The target is the maltose regulon regulatory protein MalI from Enterobacteriaceae.

Target sequence: MLPRASYLDDVDLIRPDNMQAAQLVTEHLIRRGHQRIAWLGGQSASLTRAERVGGYCATLLKYGLPFHSEWVLECESSQKQAAEAMTGLLRQNPTITAVLCYNNVVATGALVRSVTGWKTERGRWRRELL

Starting minibinder: MKKSVNEILFSFLNGVWRIVIDITVEDDDGSKMSVIVWLEYDPYDEDYSEEEKKEQAETLEKIFKVLFDDKLSEEEKYEKILKILGLD

Co-folded model of the target and the binder:
Amino acid sequence: MLPRASYLDDVDLIRPDNMQAAQLVTEHLIRRGHQRIAWLGGQSASLTRAERVGGYCATLLKYGLPFHSEWVLECESSQKQAAEAMTGLLRQNPTITAVLCYNNVVATGALVRSVTGWKTERGRWRRELL
Amino acid sequence: MKKSVNEILFSFLNGVWRIVIDITVEDDDGSKMSVIVWLEYDPYDEDYSEEEKKEQAETLEKIFKVLFDDKLSEEEKYEKILKILGLD
Repeated sequence: MLPRASYLDDVDLIRPDNMQAAQLVTEHLIRRGHQRIAWLGGQSASLTRAERVGGYCATLLKYGLPFHSEWVLECESSQKQAAEAMTGLLRQNPTITAVLCYNNVVATGALVRSVTGWKTERGRWRRELL
Repeated sequence: MKKSVNEILFSFLNGVWRIVIDITVEDDDGSKMSVIVWLEYDPYDEDYSEEEKKEQAETLEKIFKVLFDDKLSEEEKYEKILKILGLD
């Protein structure tokens, strides 16, 4: 690895374009008619998260949709913590119709929360989502 | 409650395969929510150990094998992908 700007440039050139990817995914949701879109997962120290949330925010701005900081939640990438964060998100913001998850672990926890809440805490899940 | 795949988006950009799956969760009363599943192998992702990155790569490989299986219908691909993710 080179110790200077060319190494940093090479690393930047190899890195996934997280901002562009988040822009495309957010735009996909907007084109499907979503206006109340939340972000779930990742932690504030993560450069990857910062880039992806940045793309989400930029796309909301591009389409004239409001940004709500309370719709952008951190959580560790574990199914249990993602499920807990999803529950809190939907309880406090029941009009959200779409959730962008930081990664597959967060998404699985968010989706398992819906199933688990339905089967084990049926009344709670139904009230919080409907 | 029903989970269904609305769309799978994938790309190969800067040496990284990325799969994004738009999953709709529908309640019995017709209420719907989209949840985005984001899958990629990213060697710079600071949230994962090397072992966890290997597991993600294996999951991604399984999904790509389904996506490129010409013997499967689109619906069969979606059903298998939900199973790989543990969401069936």

Every structure and every effect on binding described here is a computational prediction, not a measurement.

Problem: Is the I36→W mutant predicted to bind the target more tightly?

Solution: No, predicted binding drops sharply. The binder's I36 sits in its third strand, packing against target V25, L29 and L100 while its backbone hydrogen-bonds to target V99. With tryptophan there, no reliable pose emerges. The large ring probably cannot fit without disturbing the backbone pairing.

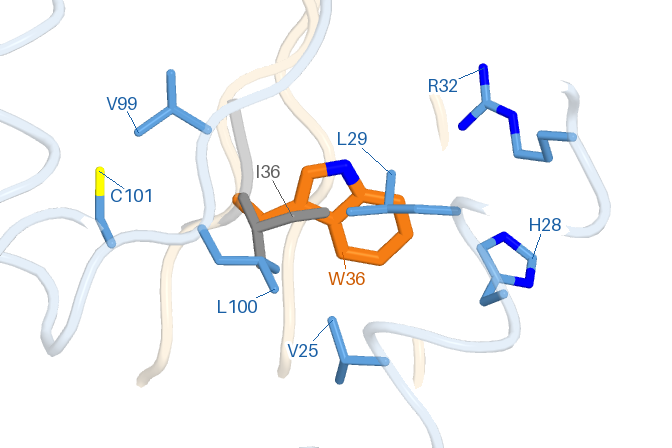
I36→W, with the old side chain in gray, the new one in orange, and target residues including V25, L29, V99 and L100 in blue. The close-ups each come from a single predicted structure, whose polar contacts are dashed; the text follows the consensus of the predictions, so the two can differ.

Problem: If you tried V25→Q in the binder, what would you anticipate?

Solution: Essentially no predicted change. The binder's V25, in its second strand, only grazes target L111. Glutamine rests against that leucine and hydrogen-bonds to target S114, but the pose shifts and binder D22 stops packing against target H28. Gains and losses may cancel, and the starting design remains the current lead.

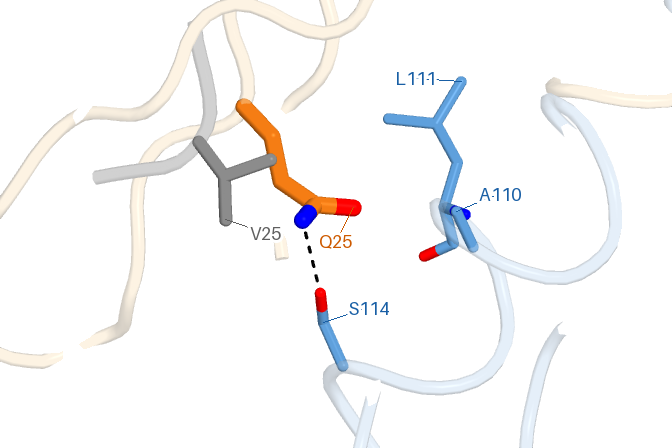
V25→Q beside target A110, L111 and S114.

Problem: I need a binder at least as good as the current lead. Does E46→Q clear that bar?

Solution: Yes, it is predicted to match the lead, though it does not replace it. The binder's loop residue E46 hydrogen-bonds to target S46, T48 and the backbone of L47. Glutamine keeps no lasting contact, but the pose shifts and binder F10 and S11 reach target A5 and L8, which may compensate.

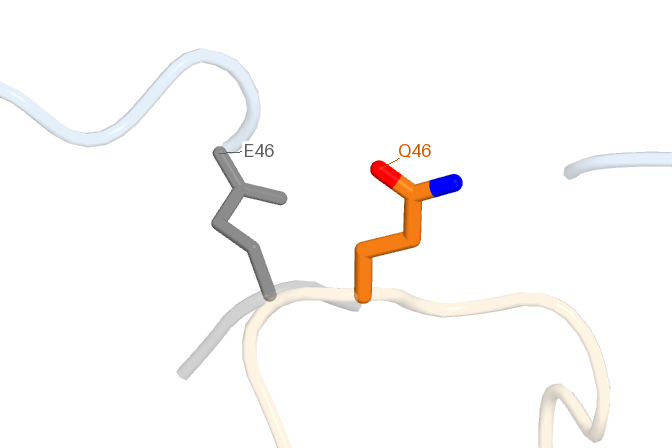
E46→Q, with the old binder laid onto the new pose and no target residue near enough to draw.

Problem: Does D22→F enhance predicted binding?

Solution: No, it reduces it. The binder's D22, in the second strand, hydrogen-bonds to target H28 and forms a salt bridge with target R32. Phenylalanine can do neither, and the mutant has no dependable pose. This polar patch seems better served by a small acid than a hydrophobic ring.

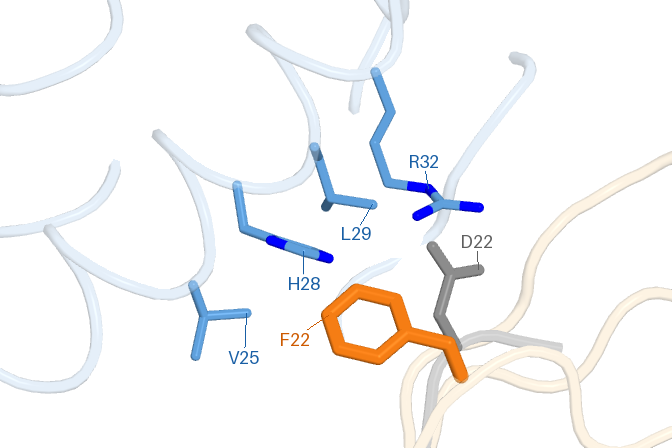
D22→F near target V25, H28, L29 and R32.

Problem: What would you expect from V20→W?

Solution: A predicted improvement, making this the current lead. The binder's V20, also in the second strand, packs against target V25. Tryptophan keeps that contact and extends to target A21, one helical turn away. Some packing rearranges nearby, but covering more of this nonpolar helix face is the likely benefit.

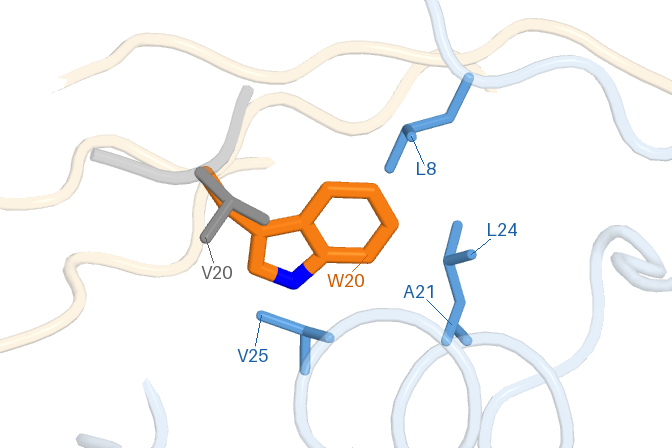
V20→W with target L8, A21, L24 and V25.

Problem: Is Y48→Q + G86→L at least as good as the current lead?

Solution: Yes, it is predicted to surpass it, and both mutations carry forward. In a binder loop, Y48 brushes target R52, while its replacement brushes target N103. In the binder's second helix, G86 skims target T108, and leucine lightly touches both T108 and Q79. The pose shifts, and these faint contacts explain little. Leucine generally suits a helix better than glycine, but neither mutation can be credited alone.

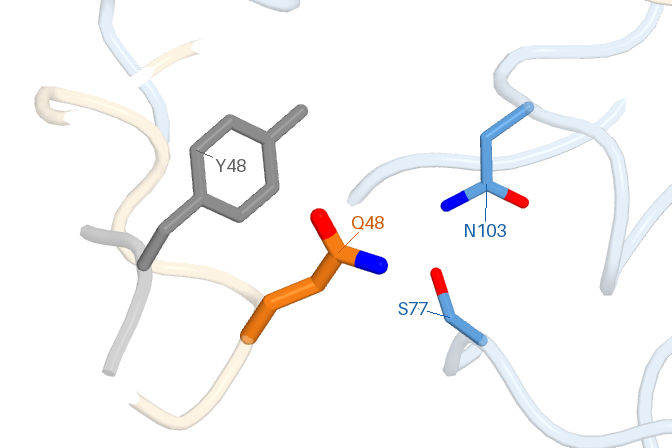
Y48→Q near target S77 and N103, with the old binder laid onto the new pose.

Problem: Does N6→L strengthen binding in the prediction?

Solution: No, it weakens it greatly. The binder's N6, in the first strand, lies just within reach of target R32, and leucine finds no stable partner. Elsewhere, binder K3 loses target L111, and binder L87 loses target T108 and L111. So small a local change hardly explains the drop, which suggests an indirect effect on how the binder sits.

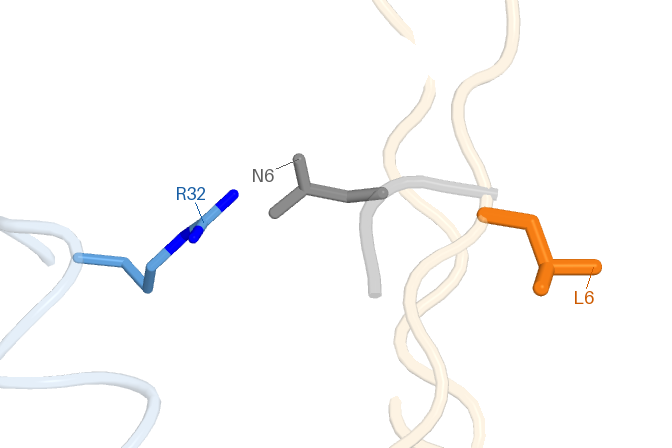
N6→L beside target R32.

Problem: If you tried E7→H + Q48→E, how would binding respond?

Solution: It is predicted to stay about level, so neither mutation is kept. In the binder's first strand, E7 packs against target H28 and forms a salt bridge with target R32; histidine retains only the packing. At binder position 48, glutamate turns a glancing contact with target N103 into a hydrogen bond. One polar interaction may be offsetting the other.

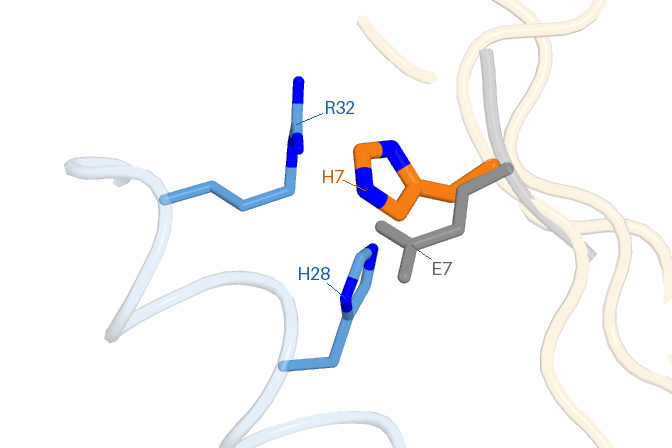
E7→H with target H28 and R32.

Problem: I need to match or beat the current lead. Does N6→M manage that?

Solution: No, it is predicted to fall short, though by less than N6→L. Methionine also gives up asparagine's light touch on target R32, and binder K3 and L87 lose the same contacts as before. Binder K2 gains packing against target W118. With both hydrophobic replacements faring worse, this position appears to prefer its small polar residue.

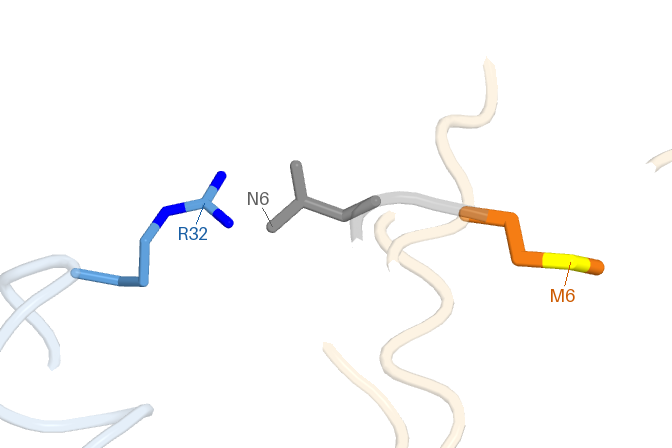
N6→M beside target R32.

Problem: Does T59→K improve predicted binding?

Solution: No, it is essentially unaltered, and the lead stands. Position 59 lies in the binder's first helix, and threonine and lysine alike only graze target N104. A few contacts change elsewhere, but the new charge gains no partner, consistent with a tolerant spot at the edge of the interface.

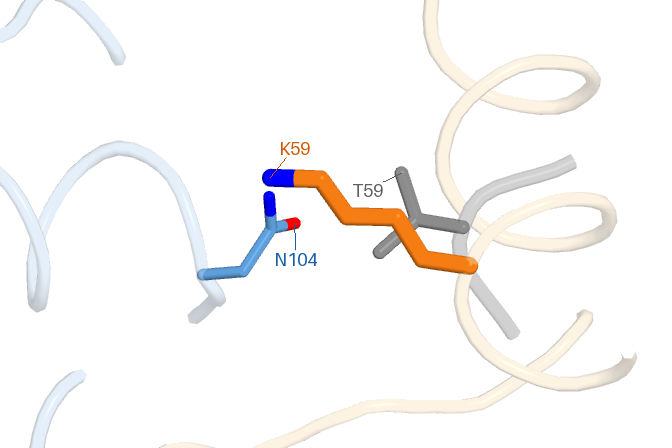
T59→K near target N104.

Problem: What outcome would you anticipate for W20→L + W38→Q?

Solution: A steep predicted decline. At binder position 20, leucine holds on to target V25 but loses A21. The binder's W38, in the third strand, packs against target A21, A22, V25, W39 and R52 and makes a backbone hydrogen bond to N104; glutamine manages only fleeting contacts. Binder I36 also loses its backbone bond to target C101. Removing both rings probably leaves the target helix poorly covered, though their shares cannot be separated here.

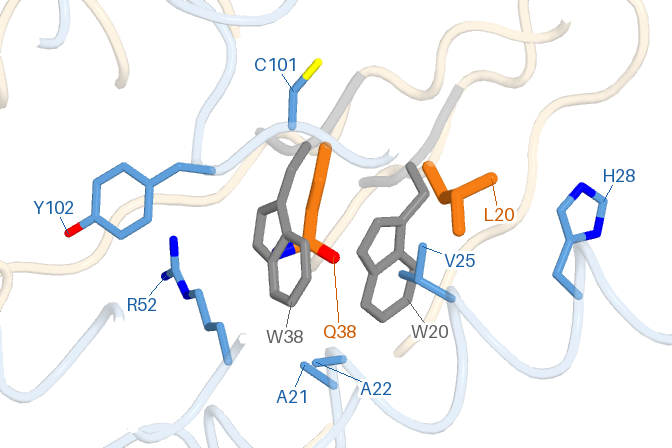
W20→L + W38→Q among target residues including A21, A22, V25 and R52.

Problem: Does L13→I + I23→Q hold its own against the current lead?

Solution: No, it is predicted to fall far short. The binder's L13, in the first strand, lightly touches target D17 and Q20, while its I23, in the second, packs against target L111. The mutant yields no trustworthy pose. Putting a polar group in place of a hydrophobic contact is a plausible cause, but the branched isoleucine at 13 could also contribute.

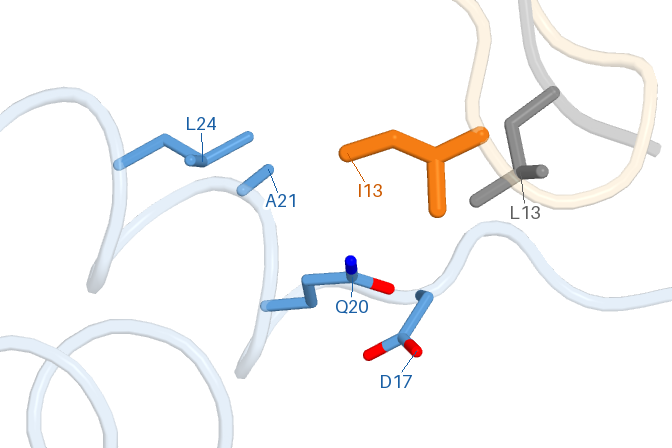
L13→I with target D17, Q20, A21 and L24.

Problem: Is M33→I predicted to enhance binding?

Solution: No, binding looks much the same, and the lead keeps its methionine. The binder's M33, in the third strand, packs against target M86, L90 and T97. Isoleucine retains L90 and T97 and trades M86 for V99, while binder S34 loses a hydrogen bond to target H34. Either nonpolar shape seems to serve here.

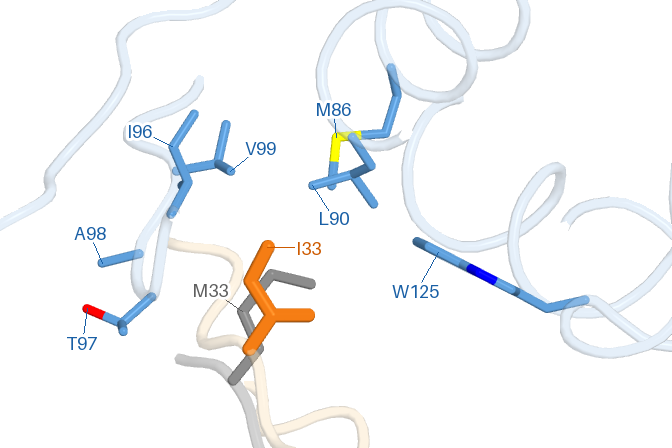
M33→I among target residues including M86, L90, T97 and V99.

Problem: If you tried W38→K, what would you expect?

Solution: A large predicted decline. Lysine loses the binder tryptophan's broad packing and brings a positive charge close to target R52. The backbone bond from binder I36 to target C101 disappears again. This time W20 is intact, so replacing W38 alone is enough to do the damage. Repulsion may contribute, but the loss of the ring is what the lysine and glutamine mutants share.

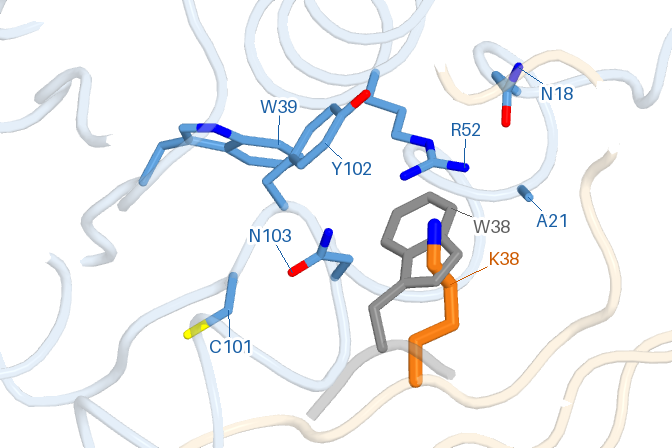
W38→K near target residues including A21, W39, R52 and N103.

Problem: Does V25→Q, made in the current lead, at least match it?

Solution: Yes, it is predicted to surpass it and becomes the lead. The binder's V25 now packs against target L111. Glutamine preserves that packing and adds hydrogen bonds to the L111 backbone and to target R113, while binder E46 gains a salt bridge with target R15. The same mutation was neutral in the starting design, so the intervening changes probably placed it within reach of better partners.

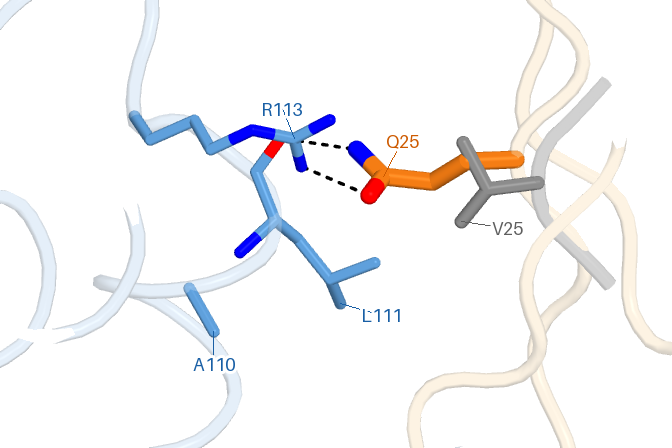
V25→Q beside target A110, L111 and R113.

Problem: Does V37→L raise predicted affinity?

Solution: No, it is about unchanged, and valine stays. Both residues pack against target N104 and A107 from the binder's third strand. Binder L87 gains contacts with target T108 and L111, while binder L85 and L86 lose theirs and E46 loses its salt bridge. The site seems to accept the extra carbon without rewarding it.

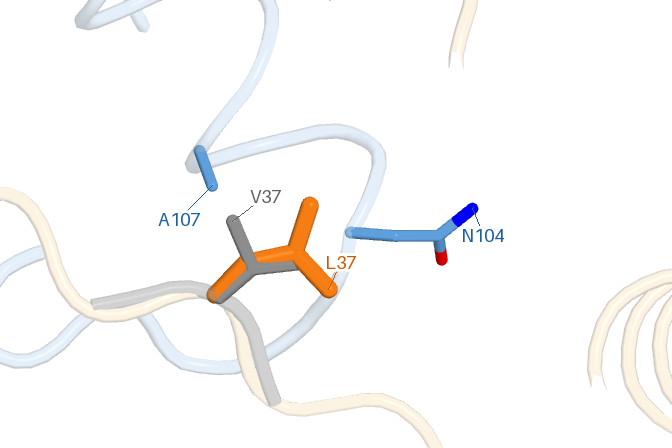
V37→L with target N104 and A107.

The best design carries V20→W + V25→Q + Y48→Q + G86→L. It is predicted to bind far better than the starting design, with a confidently modelled interface.

Final sequence: MKKSVNEILFSFLNGVWRIWIDITQEDDDGSKMSVIVWLEYDPYDEDQSEEEKKEQAETLEKIFKVLFDDKLSEEEKYEKILKILLLD

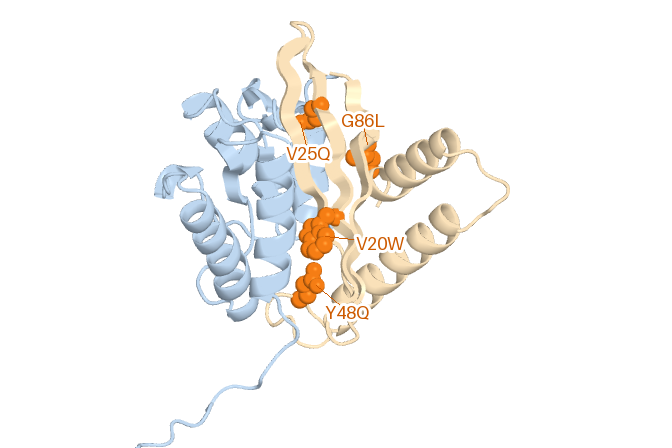
The final complex, with the target in pale blue, the binder in pale orange, and side chains that differ from the start as orange spheres.

For this target, the predictions favor a binder strand that pairs through the backbone of S34 and I36 with target T97, V99 and C101. Its side chains should fit their surroundings: isoleucine rather than tryptophan at binder position 36, and medium-sized nonpolar residues at 33 and 37. Large aromatic rings are favored at binder positions 20 and 38, where tryptophans cover the target helix around A21, A22 and V25.

Around target L111, the predictions favor hydrophobic packing from binder I23, V35 and L86, joined by a glutamine at 25 that can both pack and hydrogen-bond. Acidic binder residues complement the target's arginines, with E7 meeting R32, E40 meeting R52 and E46 meeting R15, although mutants changing E7 or E46 held level. The changes to avoid are hydrophobic replacements for binder N6 or D22, extra bulk at 36, and giving up the ring at 38, particularly for a positive charge beside target R52.